# Mutational analysis of a nanobody designed against an Ecp2 effector domain protein

The target was an Ecp2 effector protein domain-containing protein from leotiomyceta.

Target sequence: MLSNLIKLVSMALIGRAMAAPSPINPVMRVCYETETPNQLCYTAPDNIPQDVLVEDVQFIASYLRSYGAQIRTGRLFNMAAADAPDCGEWLVYAHGTAQAIAKHIDNTVNSSVLFADIATTIDGGVGANETQIAASLLGCGTDGGSLGVLVNTANPTYSGSTYPAGYVTSGILIKIVASGA

Starting nanobody, numbered sequentially along the chain: EVQLVESGGGLVQPGGSLRLSCAASGRTFSIFFMAWFRQAPGQEREFVAGIRISTGRLLYADSVRGRFTNSRDNSKNTLYLQMNSLRAEDTAVYYCAALEVIRGGQGLKAENFDYWGQGTLVTVSS

Folding the sequences together gives this model.
């Protein structure tokens, strides 16, 4: 409870710190690999299967959805380009065999999405049917994978006063990979 | 930092065998995946074979499956590539590579790997 409010306010205020320069640092790093928001499952032989347990991936989604719901308007996950230089990757949450990583894949934008939409990206959403699950990161099974955040653009938070000015909903890729444990 | 040193390259006749070694030193406890790449003249480096350290999962390029075998001696931090039934097309400089950070992504591309050896030349000539 306590850390959630502080985290949201800090990230939102940092990302909305209009006194700081808006322009992104012109020295942009090359990403190690070009990545798109399209679903990619880490299936052999072209990729390195992550050997994650499906229940651990499901737990991560449930946790992030609950964490996001602790704020009435929905908790936002912010990745400003200046805070994630060089297509930076951040740990979002780890559980058991799996971890969720957020990668900022567009150095030209500051990105903000709801944690609820990150959760939907992972598990397809509450009550997801087979098609929705297949299109989510659960659709990659034990291999793990990557997928751009499935943004619910109809959510009023994205047009509301808590959404940081100058931010967009694109530019964040979610990965399910093996935990370091 | 991790240092990788390959050895075992040489000249061999078609159908012959050769065993490459990659000795790893430094912060080897943090290595997630080790791999062999090769580069023929005028070609990009291509993935040959690899091993996920914690699980022992082996991956092979289709062109070498059934002919090449990866193995690892945990006590010596050494990755081996046993190459059998060698063909002229296997002629290349062979590189050992290691990955500390799980990148996932678009595949087993050389640009994703953190550490590289200097390479060892394998020549298969009739």
């Amino acid at each position: 409870m306590l850390s959630n409010l502080i985290k949201l306010v800090s990230m939102a205020l940092i990302g909305r710190a209009m006194a700081a320069p808006s322009p992104i640092n012109p020295v942009m790093r090359v990403c190690y690999e070009t990545e798109t928001p399209n679903q990619l499952c880490y299936t052999a032989p072209d990729n390195i299967p992550q050997d994650v347990l499906v229940e651990d991936v499901q737990f991560i989604a449930s946790y992030l959805r609950s964490y996001g719901a602790q704020i009435r308007t929905g908790r936002l996950f912010n990745m400003a380009a200046a805070d994630a230089p060089d297509c930076g990757e951040w740990l979002v949450y780890a559980h058991g065999t799996a971890q969720a990583i957020a990668k900022h894949i567009d150095n030209t934008v500051n990105s903000s999405v709801l944690f609820a939409d990150i959760a939907t990206t992972i598990d397809g959403g509450v009550g997801a049917n087979e098609t929705q699950i297949a299109a989510s990161l659960l659709g990659c099974g034990t291999d793990g994978g990557s997928l751009g955040v499935l943004v619910n653009t109809a959510n009023p938070t994205y047009s509301g006063s808590t959404y940081p000015a100058g931010y967009v909903t694109s530019g964040i890729l979610i990965k399910i990979v093996a935990s370091g444990a | 930092e991790v240092q990788l040193v390959e050895s075992g390259g040489g000249l061999v006749q078609p159908g012959g065998s050769l065993r490459l070694s990659c000795a790893a030193s430094g912060r080897t406890f943090s290595i997630f995946f080790m791999a062999w790449f090769r580069q023929a003249p005028g070609q990009e480096r291509e993935f040959v074979a690899g091993i996920r350290i914690s699980t022992g999962r082996l991956l092979y390029a289709d062109s070498v499956r059934g002919r090449f075998t990866n193995s690892r001696d945990n006590s010596k931090n050494t990755l081996y590539l046993q190459m059998n039934s060698l063909r002229a097309e296997d002629t290349a400089v062979y590189y050992c590579a290691a990955l500390e950070v799980i990148r996932g992504g678009q595949g087993l591309k050389a640009e994703n790997f953190d550490y590289w050896g200097q390479g060892t030349l394998v020549t298969v000539s009739s």

All structures and binding effects described here were predicted by computation, and none is an experimental finding.

## F32Y and R52S

Together, F32Y and R52S seemed to leave predicted binding about where it was, so the starting sequence remained the working design. In the binder's CDR1, Phe32 had packed against target Ile48, which tyrosine only grazed. In CDR2, Arg52 had formed a salt bridge with target Asp51 and a hydrogen bond to the backbone of Gln50. Serine kept neither, and the pose shifted. The unchanged outcome suggested that these interactions were dispensable.

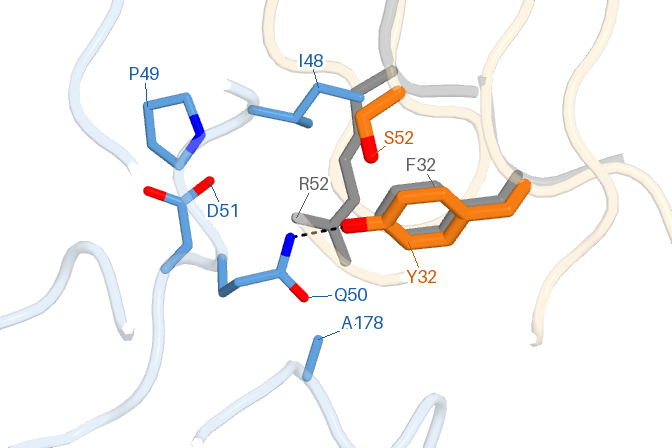
R52S and F32Y near target Ile48, Pro49, Gln50 and Asp51, with old side chains in gray, new ones in orange and target residues in blue. Dashes in these pictures mark polar contacts in a single prediction; the text counts only contacts that most of the models share.

## R52I

With R52I, the modelled association was favored over that of the working design, and the mutation was carried forward. Isoleucine gave up the arginine's polar interactions and packed against target Pro49. In the shifted pose, binder Phe32 gained contact with target Gln50, while Leu108 in CDR3 lost its packing and backbone hydrogen bond with target Asp46. A branched hydrocarbon against the proline ring probably suited this loop better than a flexible charged group, and offered packing that serine had not.

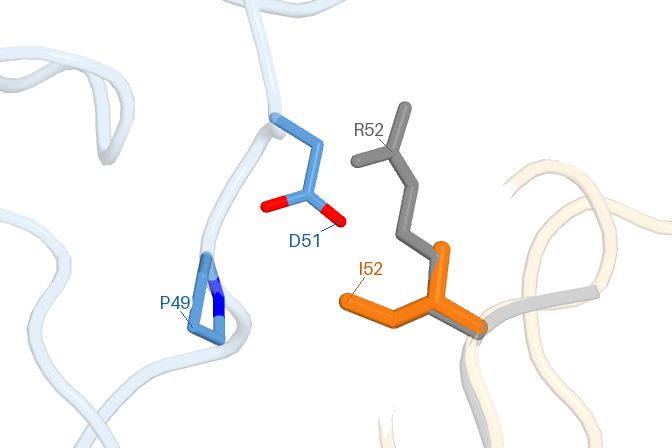
R52I beside target Pro49 and Asp51, with the old binder laid onto the new pose.

## F33V and Q106R

Checked in silico, F33V with Q106R looked like a downgrade and was not retained. Binder Phe33 in CDR1 had packed against target Ile48, while Gln106 in CDR3 had lightly touched target Tyr32, Asn47 and Ile48. The mutant could not be placed reliably on the target. Valine may have been too short to cover Ile48, or arginine poorly accommodated nearby, but the two effects could not be separated.

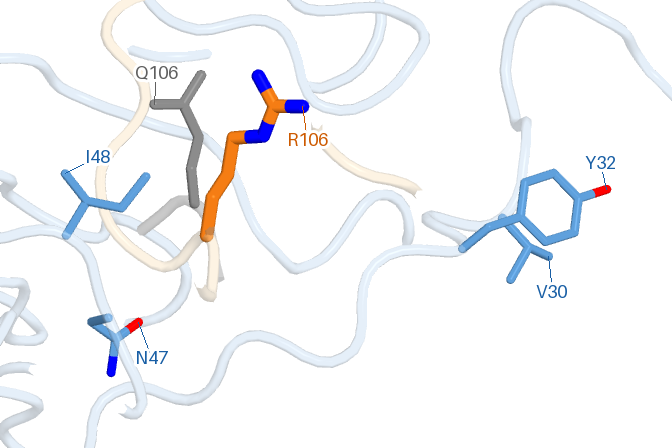
Q106R with target Val30, Tyr32, Asn47 and Ile48.

## F32T and D114F

The pair F32T and D114F was predicted to be roughly neutral for binding and was set aside. Threonine lost the packing of binder Phe32 against target Ile48, Gln50 and Ala178. Position 114 in CDR3 made no lasting contact as either aspartate or phenylalanine. As the pose moved, binder Ile102 came to rest against Ile48, perhaps compensating for the missing ring.

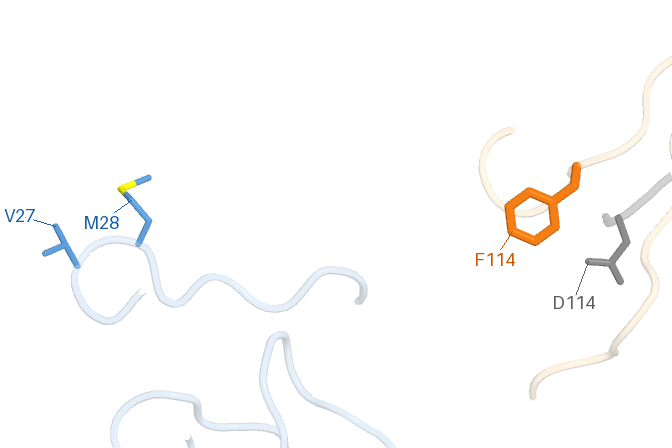
D114F with target Val27 and Met28.

## R57H

Against the target, R57H made for a better predicted binder, which became the working design. Arg57 in CDR2 had packed against target Pro49 and formed a salt bridge with Asp51. In an adjusted pose, histidine packed against both and hydrogen-bonded to Asp51. Its compact ring may have fitted the loop more closely while still supplying the carboxylate with a polar partner.

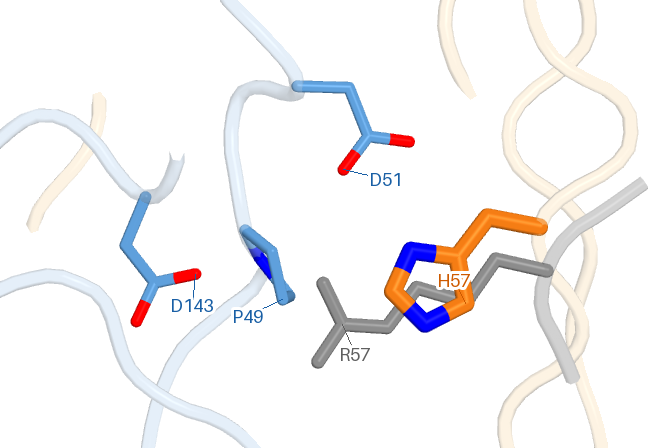
R57H with target Pro49, Asp51 and Asp143.

## S54R and G107R

The combination of S54R and G107R seemed to help in the model, and both were kept. Ser54 in CDR2 had made no persistent contact, whereas arginine reached far enough to hydrogen-bond to the backbone of target Asp51 and pack against Thr97. In CDR3, Gly107 had brushed target Asp46 and Asn47, and its replacement packed against Glu33. The pose shifted, and binder Arg103 lost a backbone hydrogen bond to target Lys175. Long, positively charged side chains plausibly suited these acidic loops, although neither mutation could be credited alone.

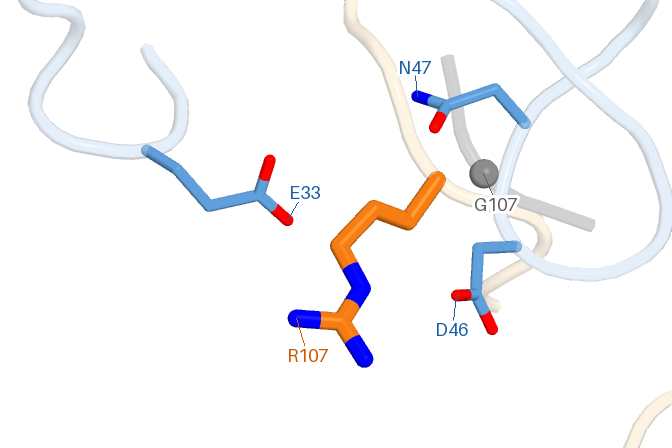
G107R with target Glu33, Asp46 and Asn47.

## L58A

For the binder carrying L58A, the computed association was on par with that of the working design, which stayed unchanged. Neither leucine nor alanine at this CDR2 position engaged the target consistently, so little appeared to depend on the side chain. A backbone hydrogen bond formed between binder Gly105 and target Asn47 without an evident benefit.

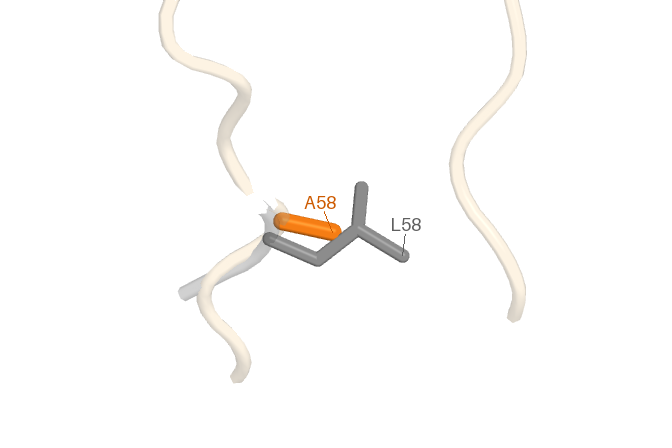
L58A, with no target residue close enough to be drawn.

## R54M

In silico, R54M looked like a severe downgrade and was rejected. Binder Arg54 had hydrogen-bonded to the backbone of target Asp51 and packed against Thr97. In an altered pose, methionine lay instead against Gly180 and Ala181 at the target's C-terminus. Methionine is also long and flexible, but its side chain is uncharged and donates no hydrogen bonds, so the value of arginine probably lay in its guanidinium group.

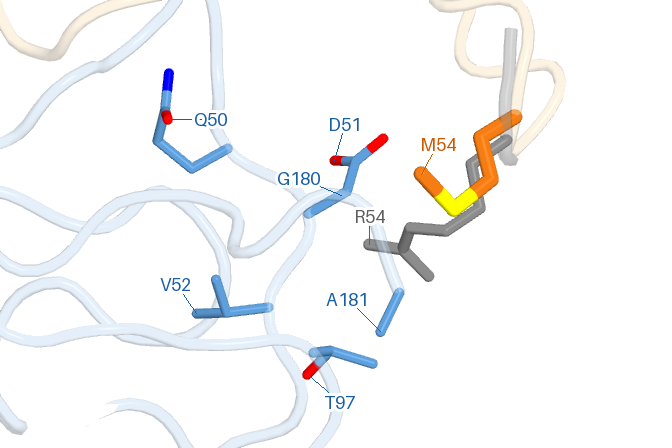
R54M with target Gln50, Asp51, Thr97, Gly180 and Ala181.

## L59N

L59N was predicted to be strongly unfavorable for binding, and leucine was retained. Leu59 in CDR2 had packed against target Ala44 and Pro49, and with asparagine no dependable pose emerged. An amide is similar in size to leucine but costly to bury without hydrogen-bonding partners, which these nonpolar side chains could not provide. The contact therefore appeared to depend on hydrophobicity.

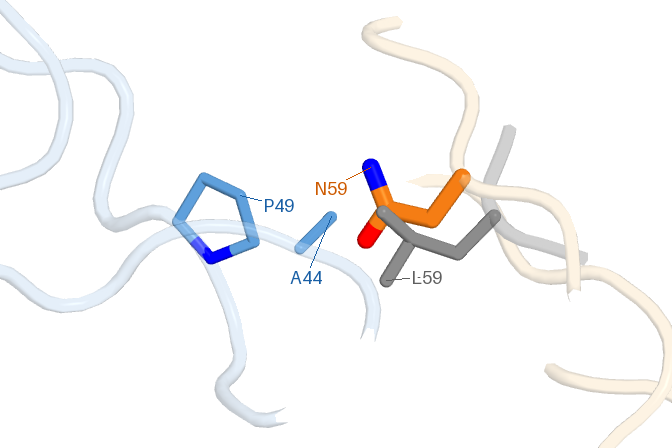
L59N with target Ala44 and Pro49.

## F32S and G104W

F32S with G104W made for a much worse binder in the model, and both were discarded. Serine lost the contacts of binder Phe32 with target Ile48, Gln50 and Ala178. In CDR3, tryptophan preserved the backbone hydrogen bond from position 104 to target Lys175 and added packing against target Glu89, Ile101 and Val177. The pose shifted: binder Ile102 met target Ile48 and binder Gly105 bonded to target Asn47, but binder Leu108 left target Pro45. Because threonine had been tolerated at position 32, the bulky indole was the likelier cause, though it was not tested alone.

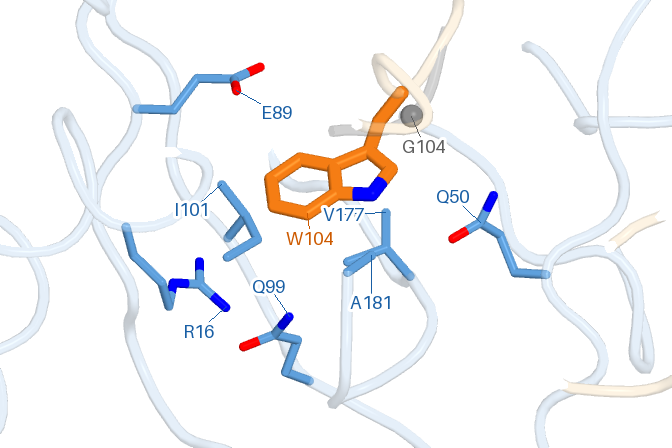
G104W with target Glu89, Gln99, Ile101 and Val177.

## F33M and G104Y

The F33M and G104Y changes together seemed to do little to predicted binding and were not adopted. Methionine only skimmed target Ile48, against which binder Phe33 had packed. Tyrosine kept the glycine's backbone hydrogen bond to target Lys175 and added packing against Glu89. A gain at one site may have offset a loss at the other, but position 104 could evidently hold a large side chain in this setting.

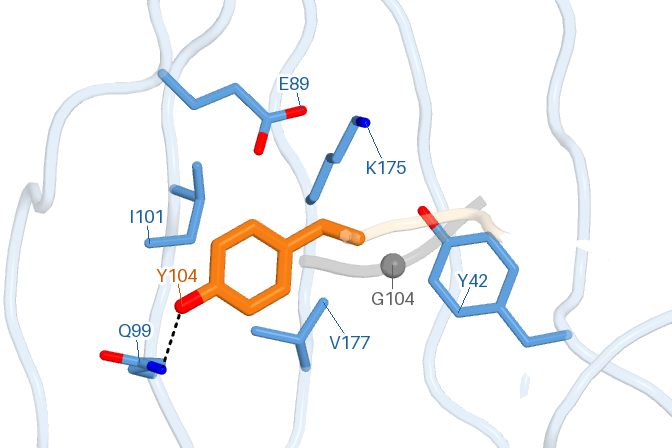
G104Y with target Tyr42, Glu89, Lys175 and Val177.

## R54E, T55Y and I102L

With R54E, T55Y and I102L, the predicted association was heavily disfavored relative to the working design, and none was kept. No credible pose was found. Glutamate put a negative charge where binder Arg54 had bonded to the backbone of target Asp51. Tyrosine replaced Thr55 in CDR2, which had packed against and hydrogen-bonded to the same aspartate. Binder Ile102 had only lightly touched target Gln50, Val177 and Ala178. Disruption around Asp51 was a plausible explanation, consistent with R54M, but individual contributions were unresolved.

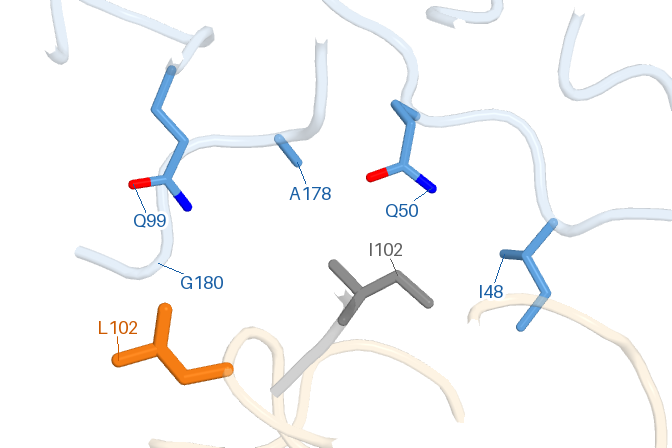
I102L near target Ile48, Gln50 and Ala178, with the mutant laid onto the earlier design's pose.

## F32K, L58A and Q106M

Checked computationally, F32K, L58A and Q106M together looked like an upgrade, and all three entered the working design. Lysine gave up the packing of binder Phe32 against target Ile48, Gln50 and Ala178, and position 58 still made no regular contact. Met106 grazed target Asn47 and Ile48, as glutamine had, and also Asp46.

The new interactions arose elsewhere as the pose shifted. Binder Arg54 added a hydrogen bond to the backbone of target Gln50, Ile102 packed against target Ile48, and Gly105 formed a backbone hydrogen bond to target Asn47. The benefit may thus have been indirect. The last two contacts had also appeared in mutants that did not improve, so they alone did not explain it.

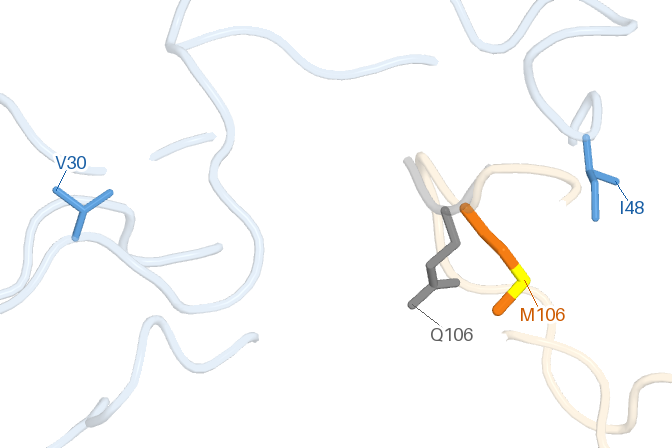
Q106M with target Val30 and Ile48.

## R54E, I102M and G104L

The combination of R54E, I102M and G104L was computed to be highly unfavorable for binding and was dropped. Binder Arg54 had bonded to the backbone of target Gln50 and Asp51, Ile102 had packed against target Ile48, and Gly104 had bonded to target Lys175. The mutant had no reliable pose. Glutamate cannot donate the arginine's hydrogen bonds and might be repelled by Asp51, although either CDR3 mutation could also have contributed.

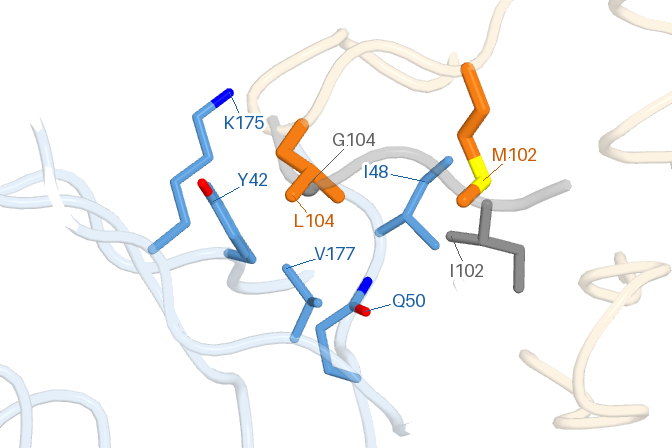
G104L and I102M with target Tyr42, Ile48, Gln50, Lys175 and Val177.

## G104L

On its own, G104L made for a far worse predicted binder, and glycine was retained. With leucine in place of the glycine that had bonded through its backbone to target Lys175, the complex could not be modelled with confidence. This mutation might therefore have sufficed to undermine the preceding mutant. Size alone was an inadequate explanation, since tyrosine had been tolerated in an earlier background. Leucine's branched shape or the altered pose may have mattered, but the contacts did not settle this.

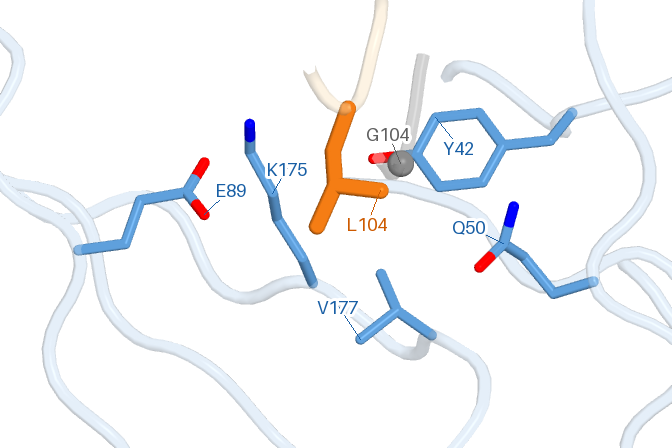
G104L with target Tyr42, Gln50, Glu89, Lys175 and Val177.

## The resulting design

The best design overall carried F32K, R52I, S54R, R57H, L58A, Q106M and G107R. It was predicted to bind far better than the starting nanobody, with a confidently modelled interface.

Final sequence: EVQLVESGGGLVQPGGSLRLSCAASGRTFSIKFMAWFRQAPGQEREFVAGIIIRTGHALYADSVRGRFTNSRDNSKNTLYLQMNSLRAEDTAVYYCAALEVIRGGMRLKAENFDYWGQGTLVTVSS

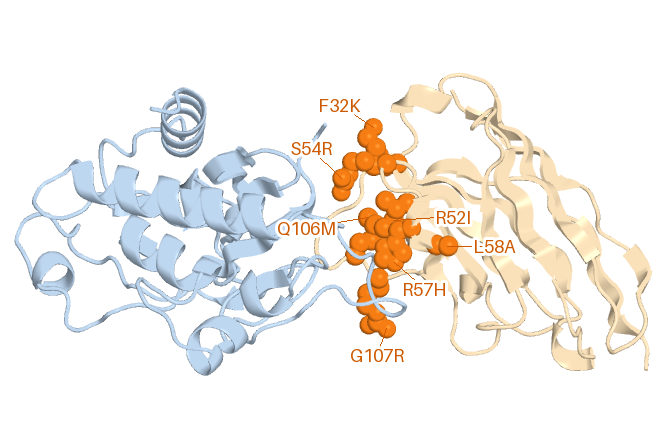
The whole final complex, with the target in pale blue, the binder in pale orange and side chains differing from the start as orange spheres.

## What the target required of a binder

The predictions favored a hydrophobic cover over the target loop from Ala44 to Pro49. Binder Phe33, Ile52, Leu59, Ile102 and Leu108 converged on target Ile48, with Ile52 and Leu59 also covering Pro49. Single mutations supported an aliphatic side chain most directly at positions 52 and 59.

Around target Gln50 and Asp51, the models preferred hydrogen-bond donors: a long arginine at binder position 54 to reach the backbone, a compact histidine at 57, and the original threonine at 55. In CDR3, Arg103 formed a salt bridge with target Glu33, while Gly104 and Gly105 made backbone hydrogen bonds to target Lys175 and Asn47, respectively. Binder positions 32, 58 and 114 appeared more permissive.

The predictions argued against methionine and probably an acidic residue at binder position 54, a polar amide at 59, and leucine and possibly tryptophan at 104, where glycine remained the safest choice.